# A minibinder against a Rieske protein

The surface covered by this 80-residue minibinder had two characters: a cluster of arginines, contributed by strands and loops, and a neighboring stretch of loop offering backbone groups, a proline and a methionine. It belongs to a Rieske (2Fe-2S) protein from Hyphomicrobiaceae. All structures here were computer models, and the effects on binding were predicted from them, not measured.

Target sequence: MADSKELHAGALEALPIGAVKTFTSGRREIGVLRLKDGSVHAFRNHCPHKGAPMCAGKLTGTMLPSAPGTLEYGLDGLVLRCPWHGYEFDVRTGRRPFTDSAMSMRVYPVAIRDGEVYVDLSPRKSSNGAKS

Starting binder: NEHNDFIDLLLDQGDDEAVRLAYEFYASAEAARGGDLAAEAEAERLERELRRDIREAGLSPEQQRENFRSLRRVKREALQ

Computed backbone of the complex, before any changes:
């Protein structure tokens, strides 16, 4: 059987805002979640640090860079935190907020067709960031 | 990034041990960038183990070359 380049992740209506669901395609485990703005994002269910299950993490915001003695919170609902070591990743890009680290969470392009969610698992090309 | 691409590649090849080693290598190599000498030694050990796994995994010559090229890129990314 040829490996699928696309994962069918079920109906959009079956994915409530804030919910995270896990899917498997071959040996890949894929998390799929829906943000407050209704957009759907897909990511590898293994933290790039040591493989922690990202779907067990929390979808929150993070503290913004700020002056000492001040607290500014932002990116509410956009940051997925690793459950083991607390690494934070912006679910839209896979990048860590406000750091120069190359460590990033693997994200995959998502398409919605006829109310169904599909995740593009094709080999890397221009798919990171979709609009390169 | 190179690490994420390498993990996808190893997963598609079905080499679970290489996946485990690649995660541990990347974490140790990144820690070594901060000057942690123990992490540096661990990263070197893990790289040797990973290269051994790649040689012994029964891959086609083309897949093996691709894995070694990918590992070089991952190492460069993690350390710089």
């Amino acid at each position: 059987m040829a490996d699928s380049k696309e994962l069918h992740a079920g109906a959009l209506e079956a994915l409530p805002i804030g919910a995270v669901k896990t899917f498997t395609s071959g040996r890949r485990e894929i998390g799929v979640l829906r943000l407050k703005d209704g957009s759907v994002h897909a990511f590898r269910n293994h933290c790039p640090h040591k493989g922690a299950p990202m779907c067990a993490g929390k979808l929150t915001g993070t503290m913004l860079p700020s002056a000492p003695g001040t607290l500014e919170y932002g990116l509410d609902g956009l940051v997925l935190r690793c459950p083991w070591h607390g690494y934070e990743f912006d679910v839209r890009t896979g990048r860590r907020p406000f750091t120069d680290s190359a460590m990033s969470m693997r994200v995959y392009p998502v398409a919605i067709r006829d109310g169904e969610v599909y995740v593009d698992l094709s080999p890397r090309k221009s798919s990171n960031g979709a609009k390169s | 990034n190179e690490h994420n691409d390498f993990i996808d590649l190893l997963l598609d090849q079905g080499d679970d041990e290489a996946v485990r080693l690649a995660y541990e290598f990347y974490a140790s190599a990144e820690a070594a960038r901060g000057g942690d000498l123990a992490a540096e030694a661990e990263a070197e050990r893990l790289e040797r183990e990973l290269r051994r796994d790649i040689r012994e995994a029964g891959l086609s010559p083309e897949q093996q070359r691709e894995n070694f090229r990918s590992l070089r890129r991952v190492k460069r990314e993690a350390l710089q």

At the outset, the binder's helix 1 faced target R28, R44 and R106, while helix 2 lay against target P48 to G51 and M103. Each mutant was built on, and compared with, the best design so far, which I call the template. Mutations always refer to the binder.

## D8->E + D12->E

The predicted affinity of this mutant trailed that of the template. In helix 1, D8 had formed salt bridges with target R28, R44 and R106 and a hydrogen bond with Y108, while D12 paired with R28. The mutant could not be placed reliably. Glutamate keeps the charge but reaches farther, so the arginine cluster may be particular about geometry.

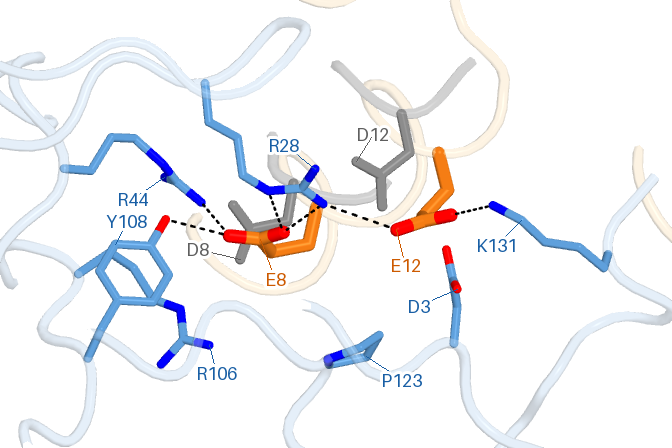
D8->E + D12->E near target R28, R44, R106 and Y108, with old side chains gray, new ones orange and target residues blue. Each close-up shows one of several predicted models, with close polar atoms joined by dashes; the text goes by what most predictions agree on, which may be fewer bonds.

## N4->L + Y23->R

These mutations produced far looser predicted binding. N4 in helix 1 had hydrogen-bonded to target R44 and S104, and Y23 in helix 2 had rested against target P48, K50 and G51. No dependable model of the complex emerged. Leucine lacks the polar amide, and arginine brings positive charge to a basic surface, so either could have been responsible.

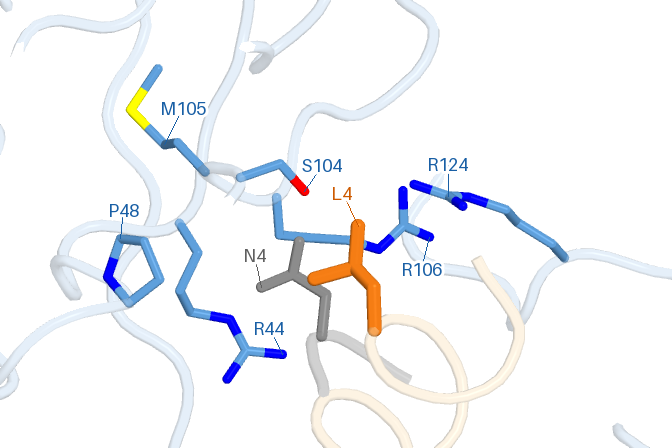
N4->L with target R44, S104 and R106.

## N1->H + D5->E

This mutant was predicted to bind about as well as the template, which I therefore kept as the reference. At the binder's N-terminus, histidine gave up N1's hydrogen bonds to target A102 and S104. In helix 1, E5 traded a salt bridge with target R124 for one with R106, and also reached P123 and the R124 backbone. The binder shifted, and gains and losses apparently balanced.

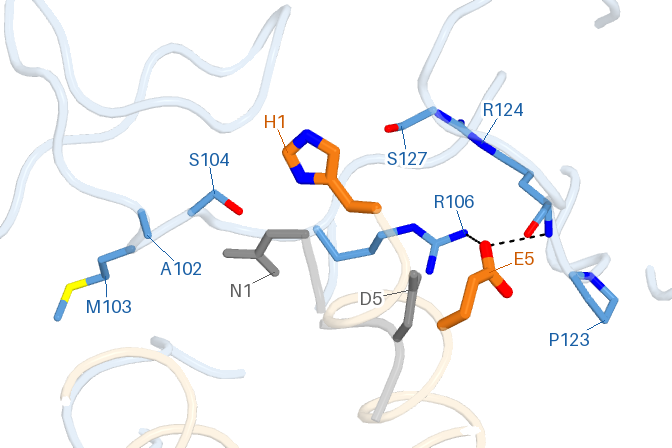
N1->H + D5->E with target A102, S104, R106, P123 and R124.

## H3->L + A27->D

Predicted binding by this mutant fell short of the template's. Leucine in helix 1 lost H3's hold on target P48. In helix 2, A27 had fitted against target H49 and K50, whereas aspartate only grazed H49 and M103. A carboxylate may have suited that close fit poorly, but the two mutations could not be judged separately.

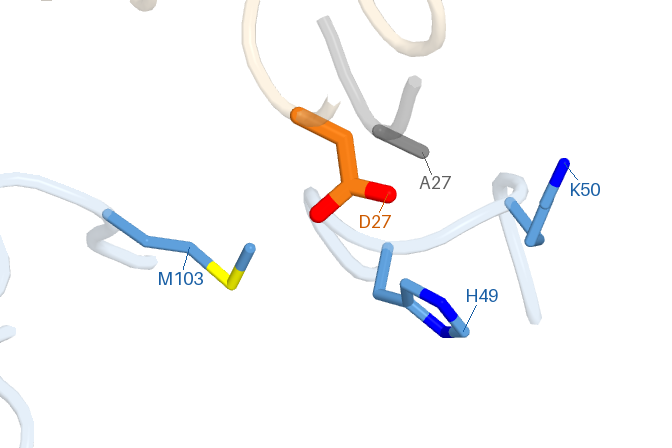
A27->D with target H49, K50 and M103.

## Y26->F

In the model, Y26->F made the binder stickier toward the target, and it became the template. Tyrosine in helix 2 had leaned on target M103, while phenylalanine lay against both A102 and M103. Removing the hydroxyl probably let the ring settle on this nonpolar patch. Binder H3 also moved from target P48 to M103 and the S104 backbone, and binder D5 gained a salt bridge with R106.

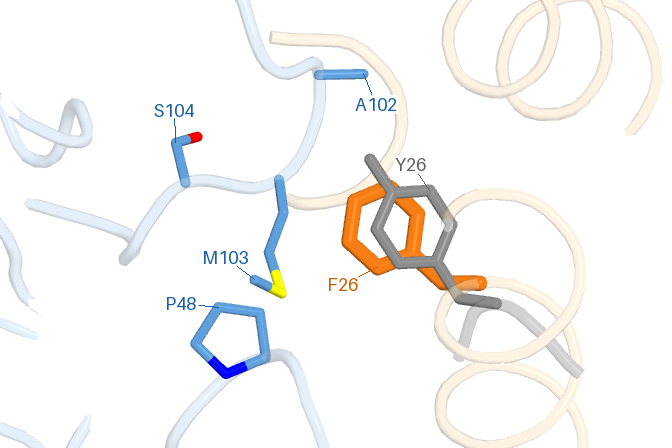
Y26->F with target P48, A102, M103 and S104.

## L11->Q + S70->D

This pair was predicted to favor binding, and both mutations were carried forward. L11 in helix 1 had lain against target R28, whereas glutamine only brushed R27, R28, R44 and H46. Position 70 in helix 4 made no lasting target contact either way. Binder D5 and D12 gained hydrogen bonds to target R124 and R27, though binder D16 lost its salt bridge with R27. A polar residue may sit more comfortably among arginines, but neither mutation was tested alone.

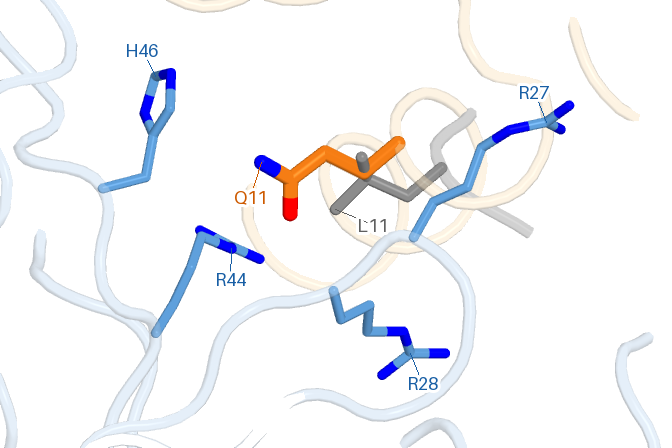
L11->Q with target R27, R28, R44 and H46.

## R72->E

The computed affinity with R72->E fell far below the template's. Neither side chain at this helix 4 position held the target, yet binder H3 lost its contacts with target M103 and S104, and binder N4 lost a hydrogen bond to S104. The charge reversal may have disturbed the binder's own helices, though the contacts did not establish a cause.

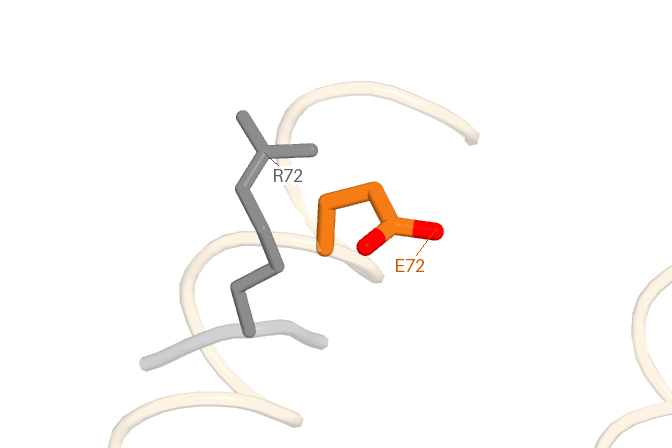
R72->E, with no target residue close enough to draw.

## H3->W + R73->Q

Compared with the template, these mutations gave much looser predicted binding. H3 had touched target M103 and hydrogen-bonded to the S104 backbone, but tryptophan merely skimmed A102 and S104. Position 73 in helix 4 had no steady target partner before or after. The indole may have been too bulky, although losing the arginine could also have mattered.

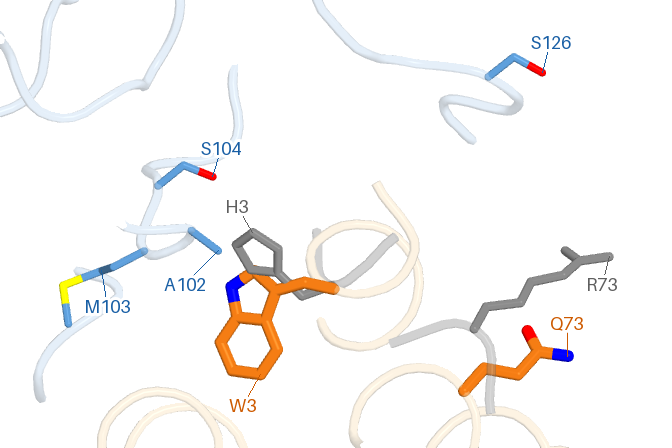
H3->W + R73->Q with target A102, M103 and S104.

## E2->R + E30->R

This mutant was predicted to bind far worse. E2 in helix 1 had scarcely reached target S126, but E30 in helix 2 had hydrogen-bonded to target S101 and the A102 backbone. The mutant found no convincing position on the target. Arginine cannot accept hydrogen bonds as glutamate does, and both mutations added positive charge opposite an arginine-rich site.

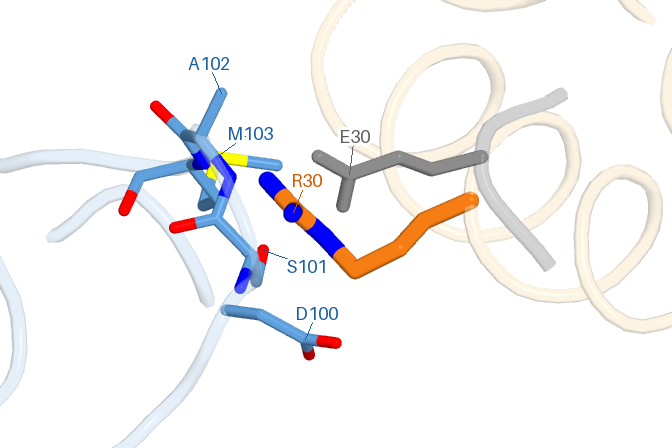
E30->R near target S101, A102 and M103, with the mutant laid onto the template's pose.

## G14->D + E30->Y

Predicted binding by this pair trailed the template's by a wide margin. G14, in the loop after helix 1, had only grazed target R27, while E30 had held target S101 and A102. The new complex was too uncertain to read. Tyrosine may have fitted glutamate's polar site badly, or the binder's turn may have needed glycine's flexibility.

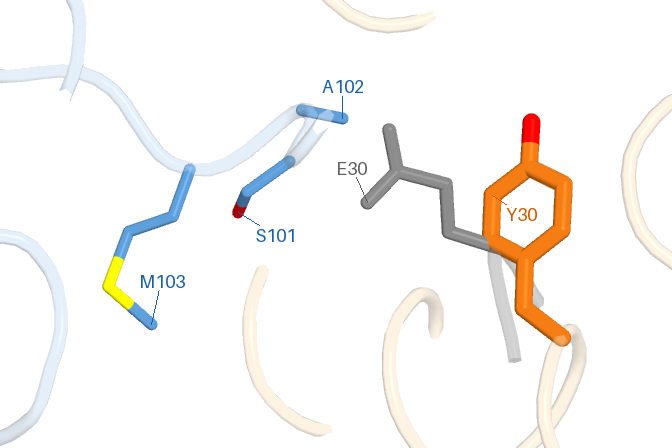
E30->Y with target S101, A102 and M103.

## Y23->R + E30->N

These helix 2 mutations left the modelled binder much less sticky. In this template, Y23 hydrogen-bonded to target R44 and lay against H46 and P48, and E30 held target S101 and A102. The mutant had no reliable placement. Arginine would plausibly repel R44, and the shorter, neutral asparagine might not reach glutamate's partners.

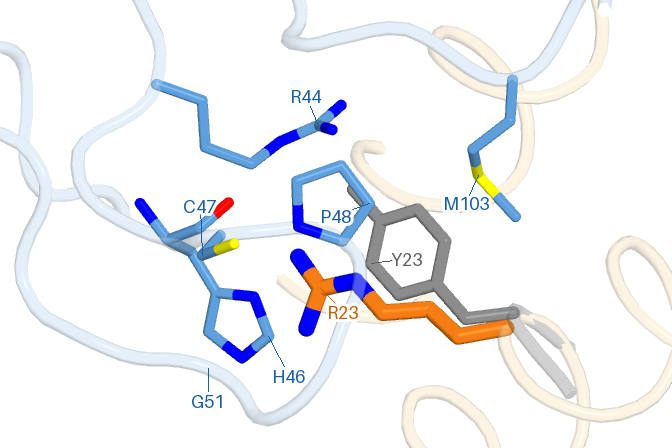
Y23->R near target R44, H46 and P48, with the mutant laid onto the template's pose.

## E2->Q + R69->S

This combination was predicted to be strongly unfavorable. Glutamine lost E2's faint touch on target S126, and position 69 in helix 4 had no stable target contact in either form. Elsewhere, binder H3 let go of target M103 and S104, and binder N4 lost a hydrogen bond to R44. The effect looked indirect, and the mutated residues' own contacts did not explain it.

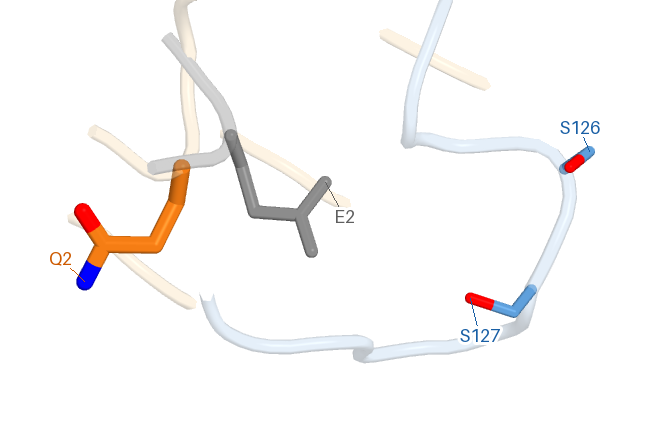
E2->Q with target S126 and S127.

## E2->D + H3->L

The predicted affinity of this mutant exceeded the template's, and both mutations were kept. D2 made no steady target contact, and L3 only brushed target M103, giving up histidine's bond to the S104 backbone. Binder N1, however, regained a hydrogen bond to the backbone of target A102. The start of helix 1 may have seated better, though the contacts explained little. H3->L had earlier accompanied a predicted loss, so its partner mutation or the template evidently mattered.

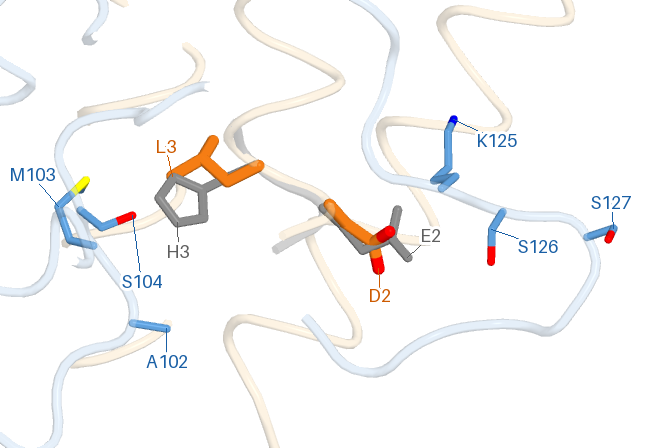
E2->D + H3->L with target A102, M103, S104 and S126.

## G35->R + Q63->E

Relative to the template, this pair produced looser predicted binding. Position 35 lay in a binder loop and position 63 in helix 4, and neither engaged the target steadily before or after. The contacts offered no explanation, though replacing a loop glycine can strain a fold.

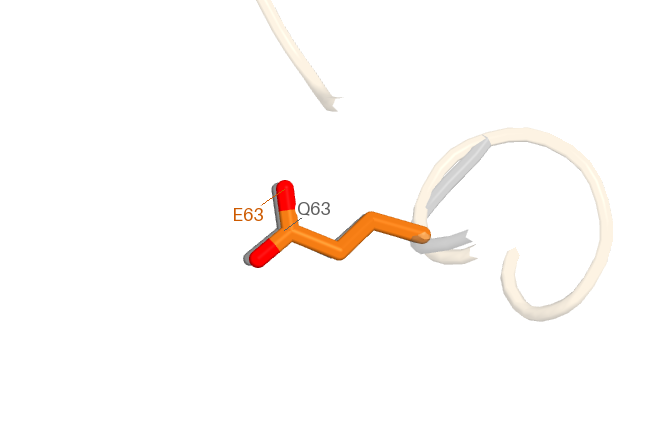
Q63->E, with no target residue close enough to draw.

## D8->F + A27->V

This mutant was predicted to bind the target much worse. D8 had bridged target R28, R44 and R106 and hydrogen-bonded to Y108, whereas A27 had only a glancing contact with target M103. No trustworthy arrangement was found for the mutant. Losing the carboxylate amid the arginines seemed the likelier cause, though valine is also a poorer helix former than alanine.

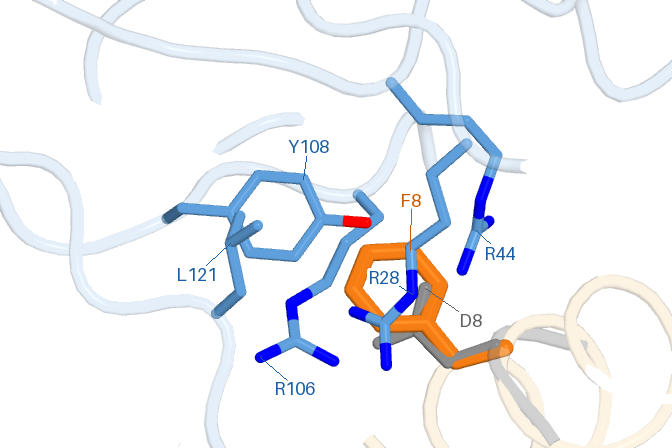
D8->F near target R28, R44, R106 and Y108, with the mutant laid onto the template's pose.

## I7->T + F26->Y

Predicted binding by this mutant lagged far behind the template's. In helix 1, threonine replaced I7's packing against target R44 with a hydrogen bond, while the restored tyrosine lost F26's contact with target A102 and M103. The binder shifted, its Q11 engaging R44 as its N4 let go. This agreed with the earlier preference for phenylalanine, but threonine may have contributed.

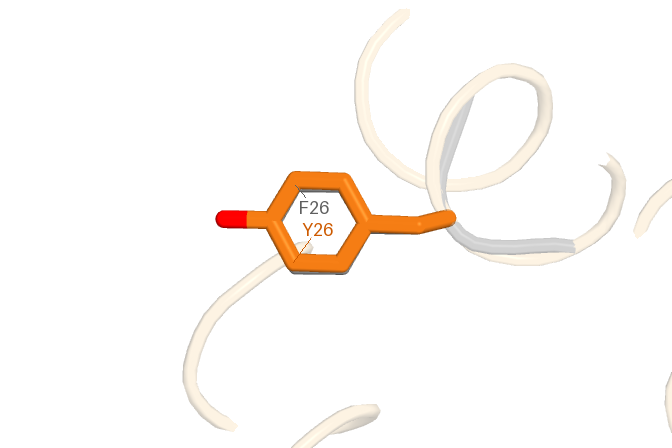
F26->Y with the old binder laid onto the new pose, and no target residue close enough to draw.

## What this target wants

The best design carried E2->D + H3->L + L11->Q + Y26->F + S70->D. It was predicted to bind far better than the starting design, with a confidently modelled interface.

Final binder: NDLNDFIDLLQDQGDDEAVRLAYEFFASAEAARGGDLAAEAEAERLERELRRDIREAGLSPEQQRENFRDLRRVKREALQ

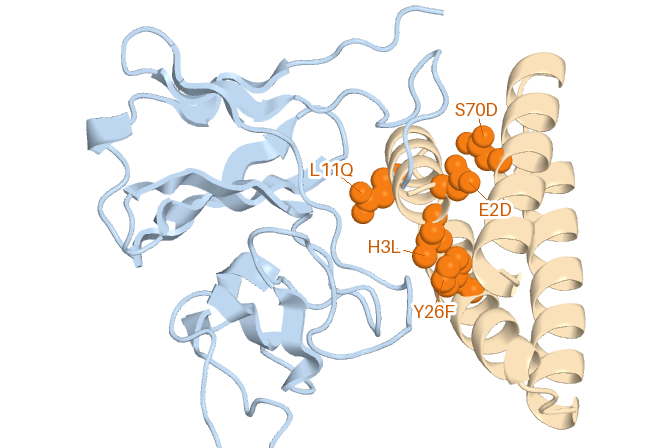
The whole final complex, with the target pale blue, the binder pale orange and side chains that differ from the start as orange spheres.

The predictions favor an acidic helix 1 facing the target's arginines: D8 among R28, R44 and R106, D12 beside R28, and D5 beside R106 and R124. Around target R44, they favor a small hydrogen-bonding amide at binder position 4 and a nonpolar side chain at 7. On helix 2, they favor Y23, with its ring against target H46, P48 and M103 and a hydrogen bond to R44; F26 against A102 and M103; and E30 bonding to S101 and A102. Only the preference at 26 was isolated by a single mutation, and the others rest on contacts and paired changes.

The predictions argue against lengthening the aspartates at 8 and 12 together, removing the charge at 8, or replacing Y23 or E30 as these mutants did. They also counsel care with binder R69, R72 and R73 in helix 4. None held the target directly, yet every mutant that replaced one was predicted to bind far worse.